Engineer: How does a binder grip a site built around a short helix, where glycine, alanine and one leucine sit among polar side chains, with a tyrosine and an arginine nearby? The target is a DUF5648 domain-containing protein from Agaricaceae, possibly just one domain of it, and the binder is a 69-residue minibinder.

Target sequence: MQLNIPLVSFIALAFTAVAANATTNTSSSVVSTKTVTYCPTTTPVPVCPPLTQTIPLRRMWNGDLTSHFYSTYGLEVAQFGTQGYSEEPPQGRVYATQVDGTVPLWRCNLNQGTPQIDYFYTADAAEFQAQVAGGCQVMPDPAAAGISQGIGYLHPRPQCNAVPLYRLYSSARFDHFYTINETERQNNINTGLYADQGITGYVIPN

Starting binder: DKFDEFRDKLIKLYDEGDLDGIYDAINKALDTEDKEEYIDVIGEFLVKVVKKTGDMERFNEIIAHAAKN

Here is the predicted structure of the unmutated complex.
Amino acid sequence: MQLNIPLVSFIALAFTAVAANATTNTSSSVVSTKTVTYCPTTTPVPVCPPLTQTIPLRRMWNGDLTSHFYSTYGLEVAQFGTQGYSEEPPQGRVYATQVDGTVPLWRCNLNQGTPQIDYFYTADAAEFQAQVAGGCQVMPDPAAAGISQGIGYLHPRPQCNAVPLYRLYSSARFDHFYTINETERQNNINTGLYADQGITGYVIPN
Amino acid sequence: DKFDEFRDKLIKLYDEGDLDGIYDAINKALDTEDKEEYIDVIGEFLVKVVKKTGDMERFNEIIAHAAKN
Repeated sequence: MQLNIPLVSFIALAFTAVAANATTNTSSSVVSTKTVTYCPTTTPVPVCPPLTQTIPLRRMWNGDLTSHFYSTYGLEVAQFGTQGYSEEPPQGRVYATQVDGTVPLWRCNLNQGTPQIDYFYTADAAEFQAQVAGGCQVMPDPAAAGISQGIGYLHPRPQCNAVPLYRLYSSARFDHFYTINETERQNNINTGLYADQGITGYVIPN
Repeated sequence: DKFDEFRDKLIKLYDEGDLDGIYDAINKALDTEDKEEYIDVIGEFLVKVVKKTGDMERFNEIIAHAAKN
């Protein structure tokens, strides 16, 4: 049996610590109604980037490797499609270029070249650095023409109608599994096969 | 929409069995300033053609072409 783990690039990515500029909404409330929550009506309406600046976060599954793979680059998706991966519904949309208040979705892989291959994604720079220091191998950015950090940019907090990208992990499968689908998340937790690892970030819905 | 036109062109070439025409159209799209906008359609058809022909050499040439710029 041929275990063909993509070896298309071993170019070490220059990792730049990007200060995550999470937009914190620290406004004072001046609402005066009966059961009042304050509402700073003088706050400018948040400007959300147009959907044309987003690209799908595509998900693939290889049942022989029990491995989920995520990419934003159509030729990388095609290449994994020749290696036993089949595409599943996309898991929201990310920005192709960084917009204010967004952070990179970094990726690396564990156990490269083995049946325990595990593709790991995080928007937390400290978590990414710790994983790389522990042996997670950085993968090249899939949109090599324009993105120098990760596979796209997402919101660190809910805004612009973005929805949670949940992360699950199965130690039996060596598989990090990401989903925006609440039912899919709960079903996989309920089987006992996947453990909840919280929210990776917030992506624009499909 | 030029993406719809490009996709329609590849569909027609695929239905006619003109695989060299598909590769030629893909290479031309990769030589344009807009190449990144064609990548998803190109990937879709590369998989279709590889599944039909088994030709990984042409597949890998397209990957290398896309990476040059």

Analyst: Every structure and binding outcome here is computed, with no measurement behind it. The starting design, our current lead, meets the target with helices 3 and 4, mostly through nonpolar side chains.

Engineer: The first round is I42->V + V47->A, both in binder helix 3. What happens?

Analyst: The pair is predicted to impair binding severely. In the current lead, I42 rests on target L75 and V47 on target A78, while the variant has no reliable bound arrangement. Shortening both side chains may leave gaps, though their effects cannot be separated.

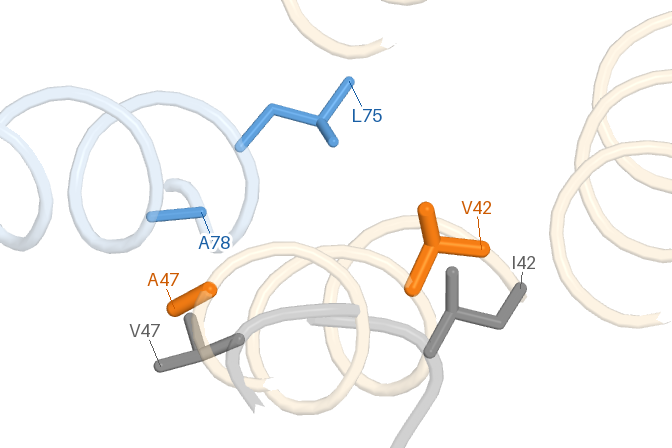
I42->V + V47->A beside target L75 and A78, with old side chains gray, new ones orange and target residues blue. The close-ups each come from a single predicted structure, whose polar contacts are dashed; a bond that most other predictions lack is treated as absent in the text.

Engineer: What about I42->E alone?

Analyst: It is predicted to impair binding greatly, and the binder's placement becomes uncertain. Glutamate brings a charge to where isoleucine meets target L75, and a leucine probably offers nothing to repay the cost of stripping water from it.

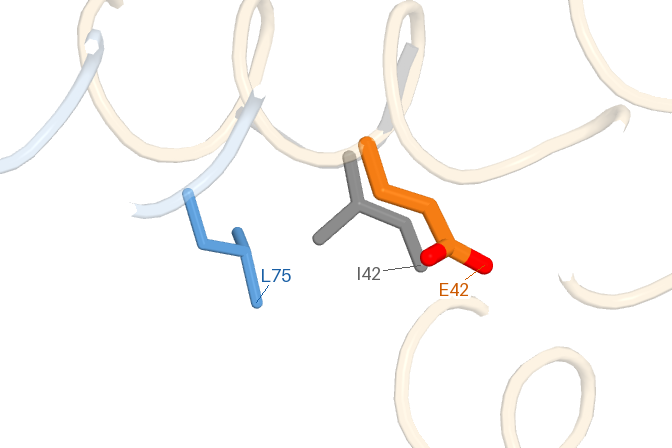
I42->E near target L75, with the variant laid onto the earlier design's pose.

Engineer: And V50->G + F59->Y, in helices 3 and 4?

Analyst: Together they are predicted to impair binding sharply. Binder V50 only grazes target T82, whereas F59 lies against A78, Q79 and T82. Glycine could loosen the helix, or tyrosine's hydroxyl could fit poorly, but there is no dependable complex to tell which.

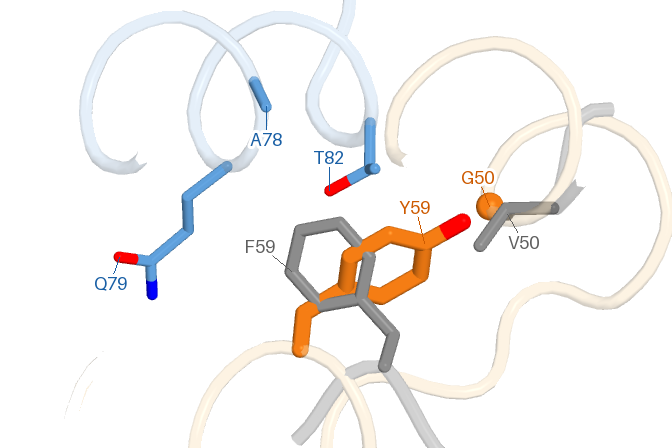
V50->G + F59->Y with target A78, Q79 and T82.

Engineer: How does D40->Q fare, in helix 3?

Analyst: A large impairment of binding is predicted. Binder D40 forms a salt bridge with target R58 and a hydrogen bond to the backbone of target G74. Glutamine is neutral and longer, so lost charge pairing or altered reach may explain why the variant finds no clear seat.

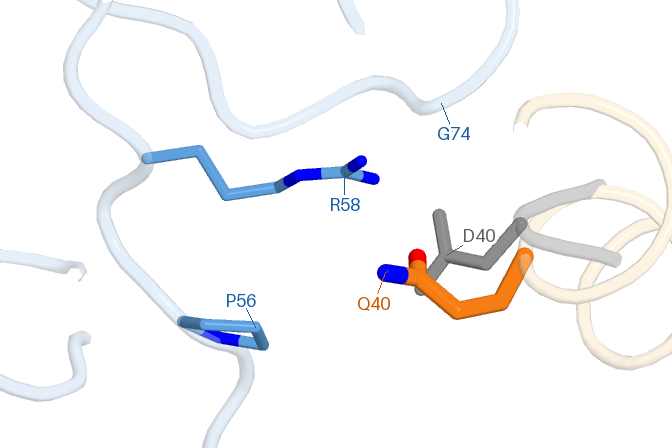
D40->Q overlaid on the earlier pose, near target P56, R58 and G74.

Engineer: What comes of I39->Y + F59->V?

Analyst: This round is predicted to impair binding heavily, leaving the docking unresolved. Binder I39, in helix 3, nestles against target Y73, G74 and L75. A tyrosine ring might crowd that spot, while valine at 59 might fall short of the target helix. Either could be responsible.

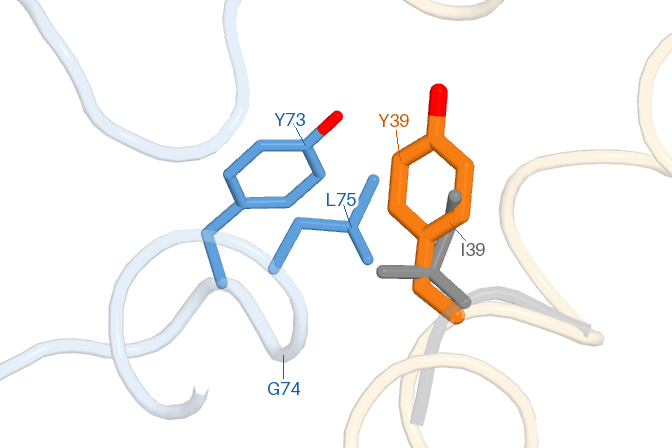
I39->Y superimposed on the earlier pose, with target Y73, G74 and L75.

Engineer: Next is K12->E + I63->Y, in helices 1 and 4.

Analyst: These substitutions are predicted to improve binding greatly, and both enter the current lead. Binder I63 touches target L75, but Y63 also reaches Y73 and Q79. Meanwhile, binder I42 eases off target L75, and binder F59 off target T82. Position 12 has no lasting target contact with either side chain. The broad tyrosine ring, suited to a partly polar surface, is thus the likelier cause, although this round does not isolate it.

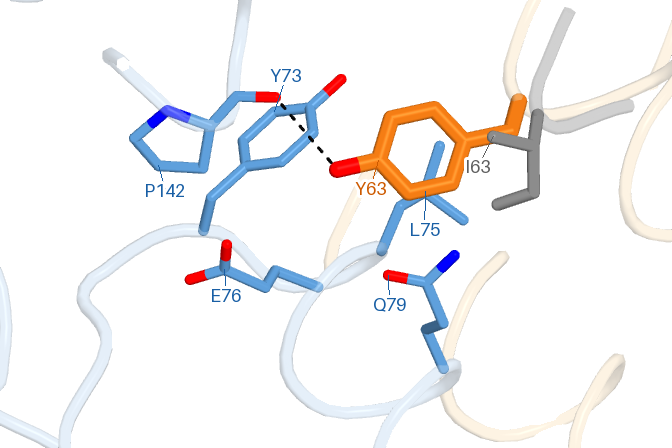
I63->Y among target Y73, L75, E76, Q79 and P142.

Engineer: From that design, what does D40->E + F59->Y do?

Analyst: It is predicted to impair binding badly. The current lead pairs D40 with target R58 and sets F59 against target A78 and Q79, but the variant cannot be placed with confidence. Glutamate keeps the charge and tyrosine keeps the ring, which suggests that exact shape matters at one or both positions.

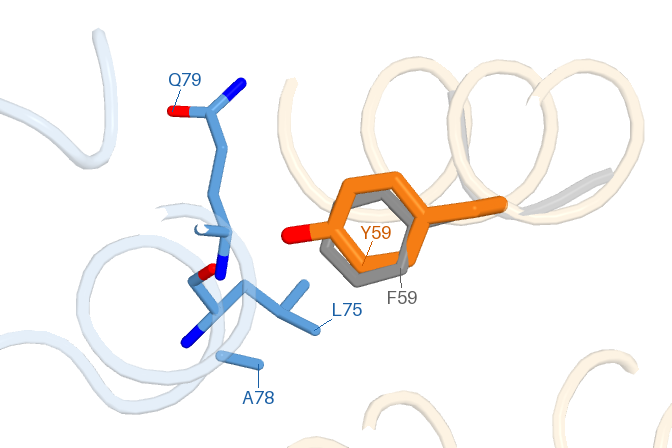
F59->Y mapped onto the earlier pose, beside target L75, A78 and Q79.

Engineer: And K9->E, in helix 1?

Analyst: Predicted binding is essentially unchanged, so the current lead keeps K9. Neither side chain steadily touches the target, which probably explains why reversing the charge matters so little.

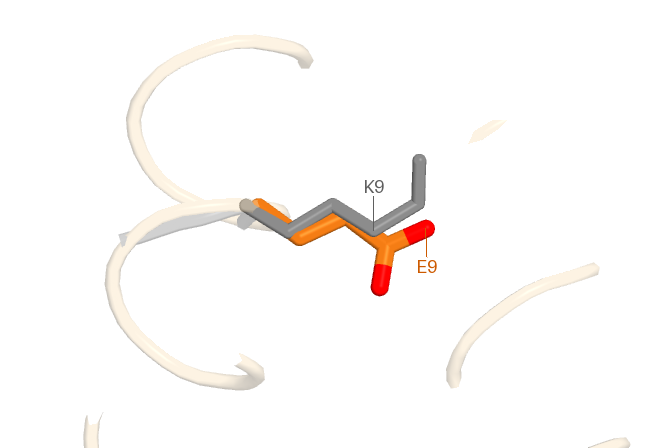
K9->E, with no target residue close enough to be drawn.

Engineer: What about F59->L by itself?

Analyst: Leucine is predicted to impair binding markedly, and no convincing complex emerges. It remains hydrophobic, so greasiness alone seems insufficient. The flat phenylalanine ring may cover target A78 and Q79 in a way that a smaller, branched side chain cannot.

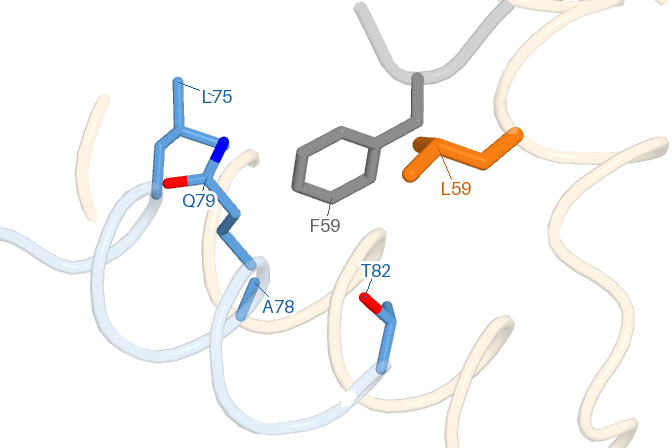
F59->L placed on the earlier pose, with target L75, A78, Q79 and T82.

Engineer: How does Y63->V compare?

Analyst: It is predicted to impair binding substantially. Binder Y63 spans target Y73, L75 and Q79, whereas valine makes no persistent contact, presumably because it is too short. Binder E12 is still present, which supports the view that the tyrosine matters in the earlier gain.

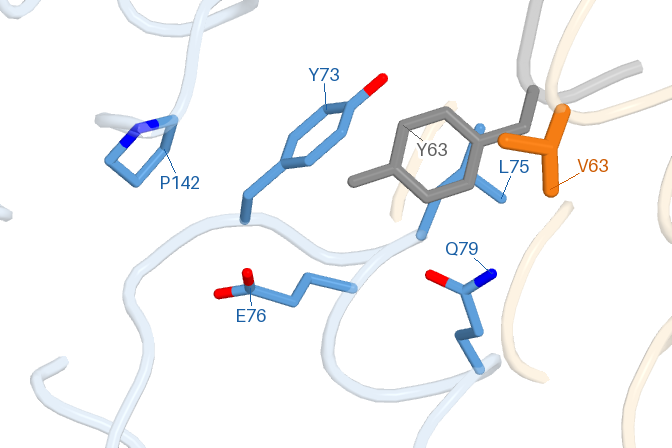
Y63->V with target Y73, L75, E76, Q79 and P142.

Engineer: Suppose the round is D40->S + A67->I.

Analyst: The prediction is that it strongly impairs binding, with no settled position for the binder. Serine cannot supply D40's salt bridge to target R58. Binder A67, near the end of helix 4, just brushes target A143, and isoleucine could crowd that loop. Losing the aspartate would fit the D40->Q result, but either substitution may contribute.

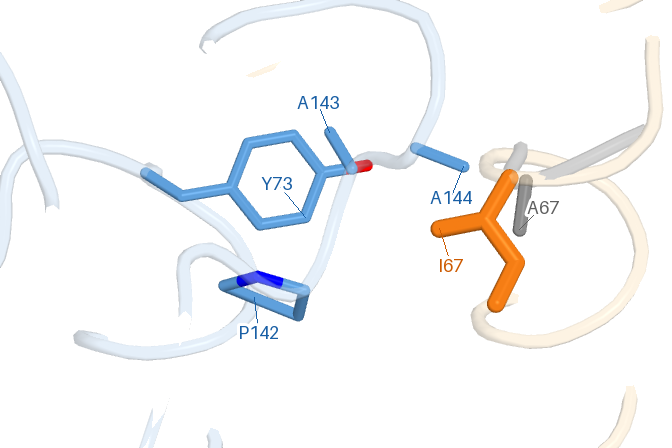
A67->I near target Y73, P142, A143 and A144.

Engineer: What of I39->V + V50->P, both in helix 3?

Analyst: Binding is predicted to be severely impaired. In the current lead, I39 meets target Y73, G74 and L75, and V50 now leans on target T82. Valine trims the first side chain, and proline, lacking a backbone amide hydrogen, may distort the helix. The variant's own contacts are too uncertain to read.

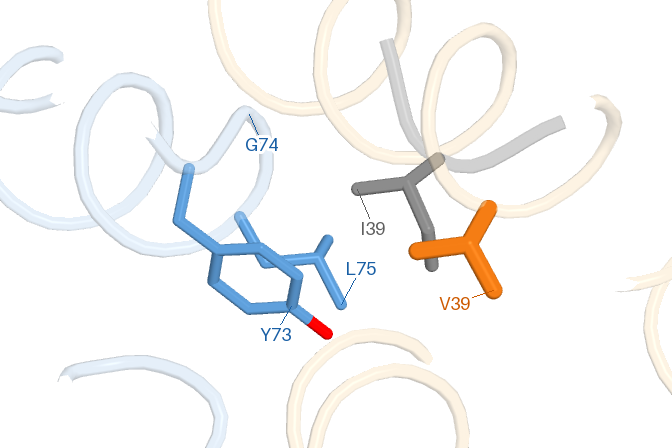
I39->V aligned to the earlier pose, beside target Y73, G74 and L75.

Engineer: And V47->L, in the same helix?

Analyst: This substitution is predicted to improve binding, and it joins the current lead. Valine meets target A78, while leucine keeps that contact and extends to G81 and T82. Alanine and glycine leave a low patch on the target helix, which the longer side chain plausibly fills better.

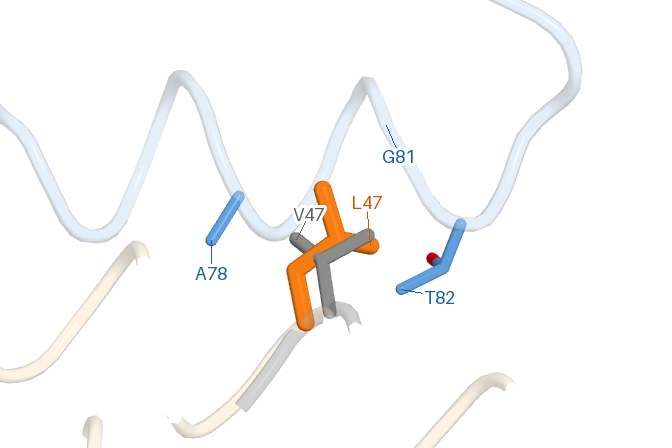
V47->L with target A78, G81 and T82.

Engineer: What happens with M56->Q + R58->W, both in the binder's helix 4?

Analyst: They are predicted to impair binding by a wide margin. Binder M56 sits against target T82, which the more polar glutamine hardly reaches. Binder position 58 has no regular target contact before or after. Elsewhere, binder F59 gains target T82 and binder A66 gains target L75, but binder V50 loses target T82 and binder Y63 loses target Y73 and E76. The interface appears to shift, and neither substitution can be singled out.

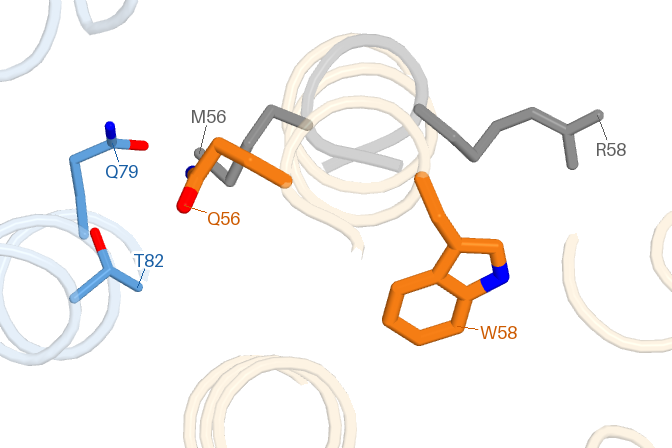
M56->Q + R58->W near target Q79 and T82, with the old binder laid onto the new pose.

Engineer: How about I42->Q + L47->S?

Analyst: That combination is predicted to impair binding drastically, and it yields no trustworthy fit. Binder I42 now only skims target L75, while L47 covers A78, G81 and T82. Small, polar serine probably gives up that coverage, though glutamine may also disturb the binder's own packing.

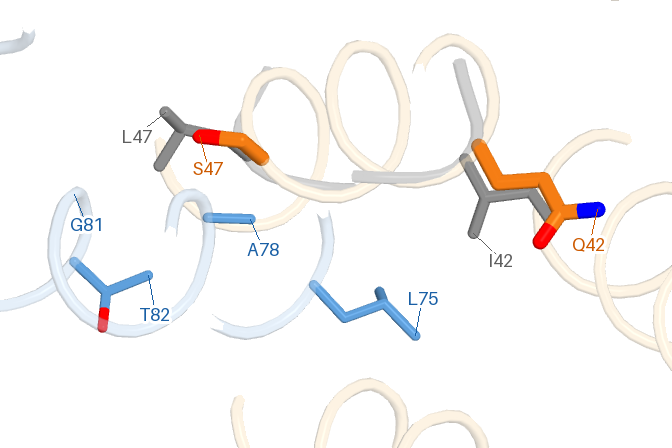
I42->Q + L47->S overlaid on the earlier pose, with target L75, A78, G81 and T82.

Engineer: And F59->V on its own?

Analyst: Valine is predicted to impair binding greatly, leaving the binder's orientation in doubt. Like leucine, it probably cannot replace the ring against target A78 and Q79. The variants carrying tyrosine here also fare poorly, but each includes a second substitution.

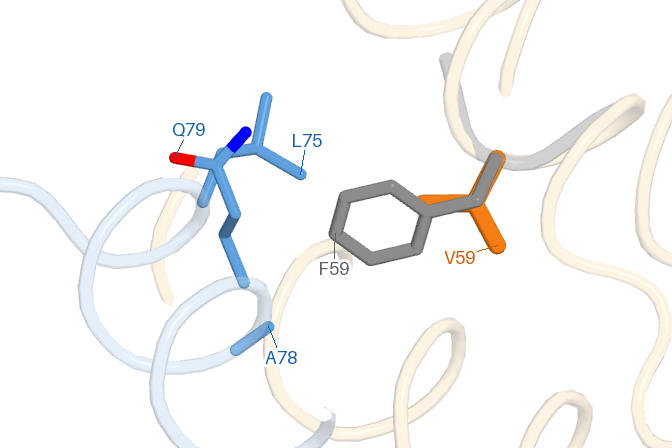
F59->V superimposed on the earlier pose, near target L75, A78 and Q79.

Engineer: What does V50->S + K51->P give, in helix 3?

Analyst: It is predicted to impair binding steeply, with no well-defined complex. In the current lead, V50 contacts target T82 and K51 lightly touches target G81. Serine removes nonpolar surface and proline may bend the helix, and either could unseat this stretch.

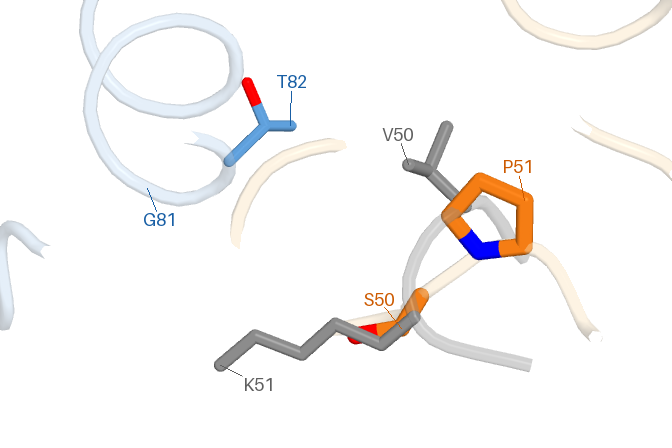
V50->S + K51->P mapped onto the earlier pose, beside target G81 and T82.

Engineer: Which design comes out best overall?

Analyst: The one carrying K12->E + V47->L + I63->Y. Its interface is modelled with confidence, and together these substitutions are predicted to improve binding greatly over the start.

Final binder: DKFDEFRDKLIELYDEGDLDGIYDAINKALDTEDKEEYIDVIGEFLLKVVKKTGDMERFNEIYAHAAKN

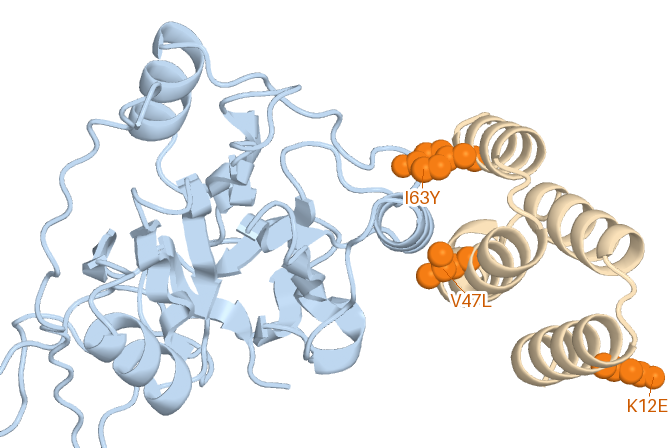
The whole final complex, with the target pale blue, the binder pale orange and side chains that differ from the start as orange spheres.

Engineer: So what does this target want from a binder?

Analyst: The predictions favor close packing along the target helix, with a charge pair alongside. On binder helix 4, that means tyrosine at 63, lying across target Y73, L75, E76 and Q79, and phenylalanine at 59 against target A78 and Q79. On helix 3, it means leucine at 47 over target A78, G81 and T82, and aspartate at 40 facing target R58.

The favored design also keeps nonpolar I39 against target Y73, G74 and L75, and V50 and M56 against target T82, though these positions change only in paired substitutions. Binder E36 touches target A145 but is never varied.

The predictions argue against shrinking the aromatic residues at binder 59 and 63, neutralizing 40, or putting a negative charge at 42. With less certainty about the individual cause, they also discourage small side chains at 47 and proline or glycine in the contacting stretch of helix 3.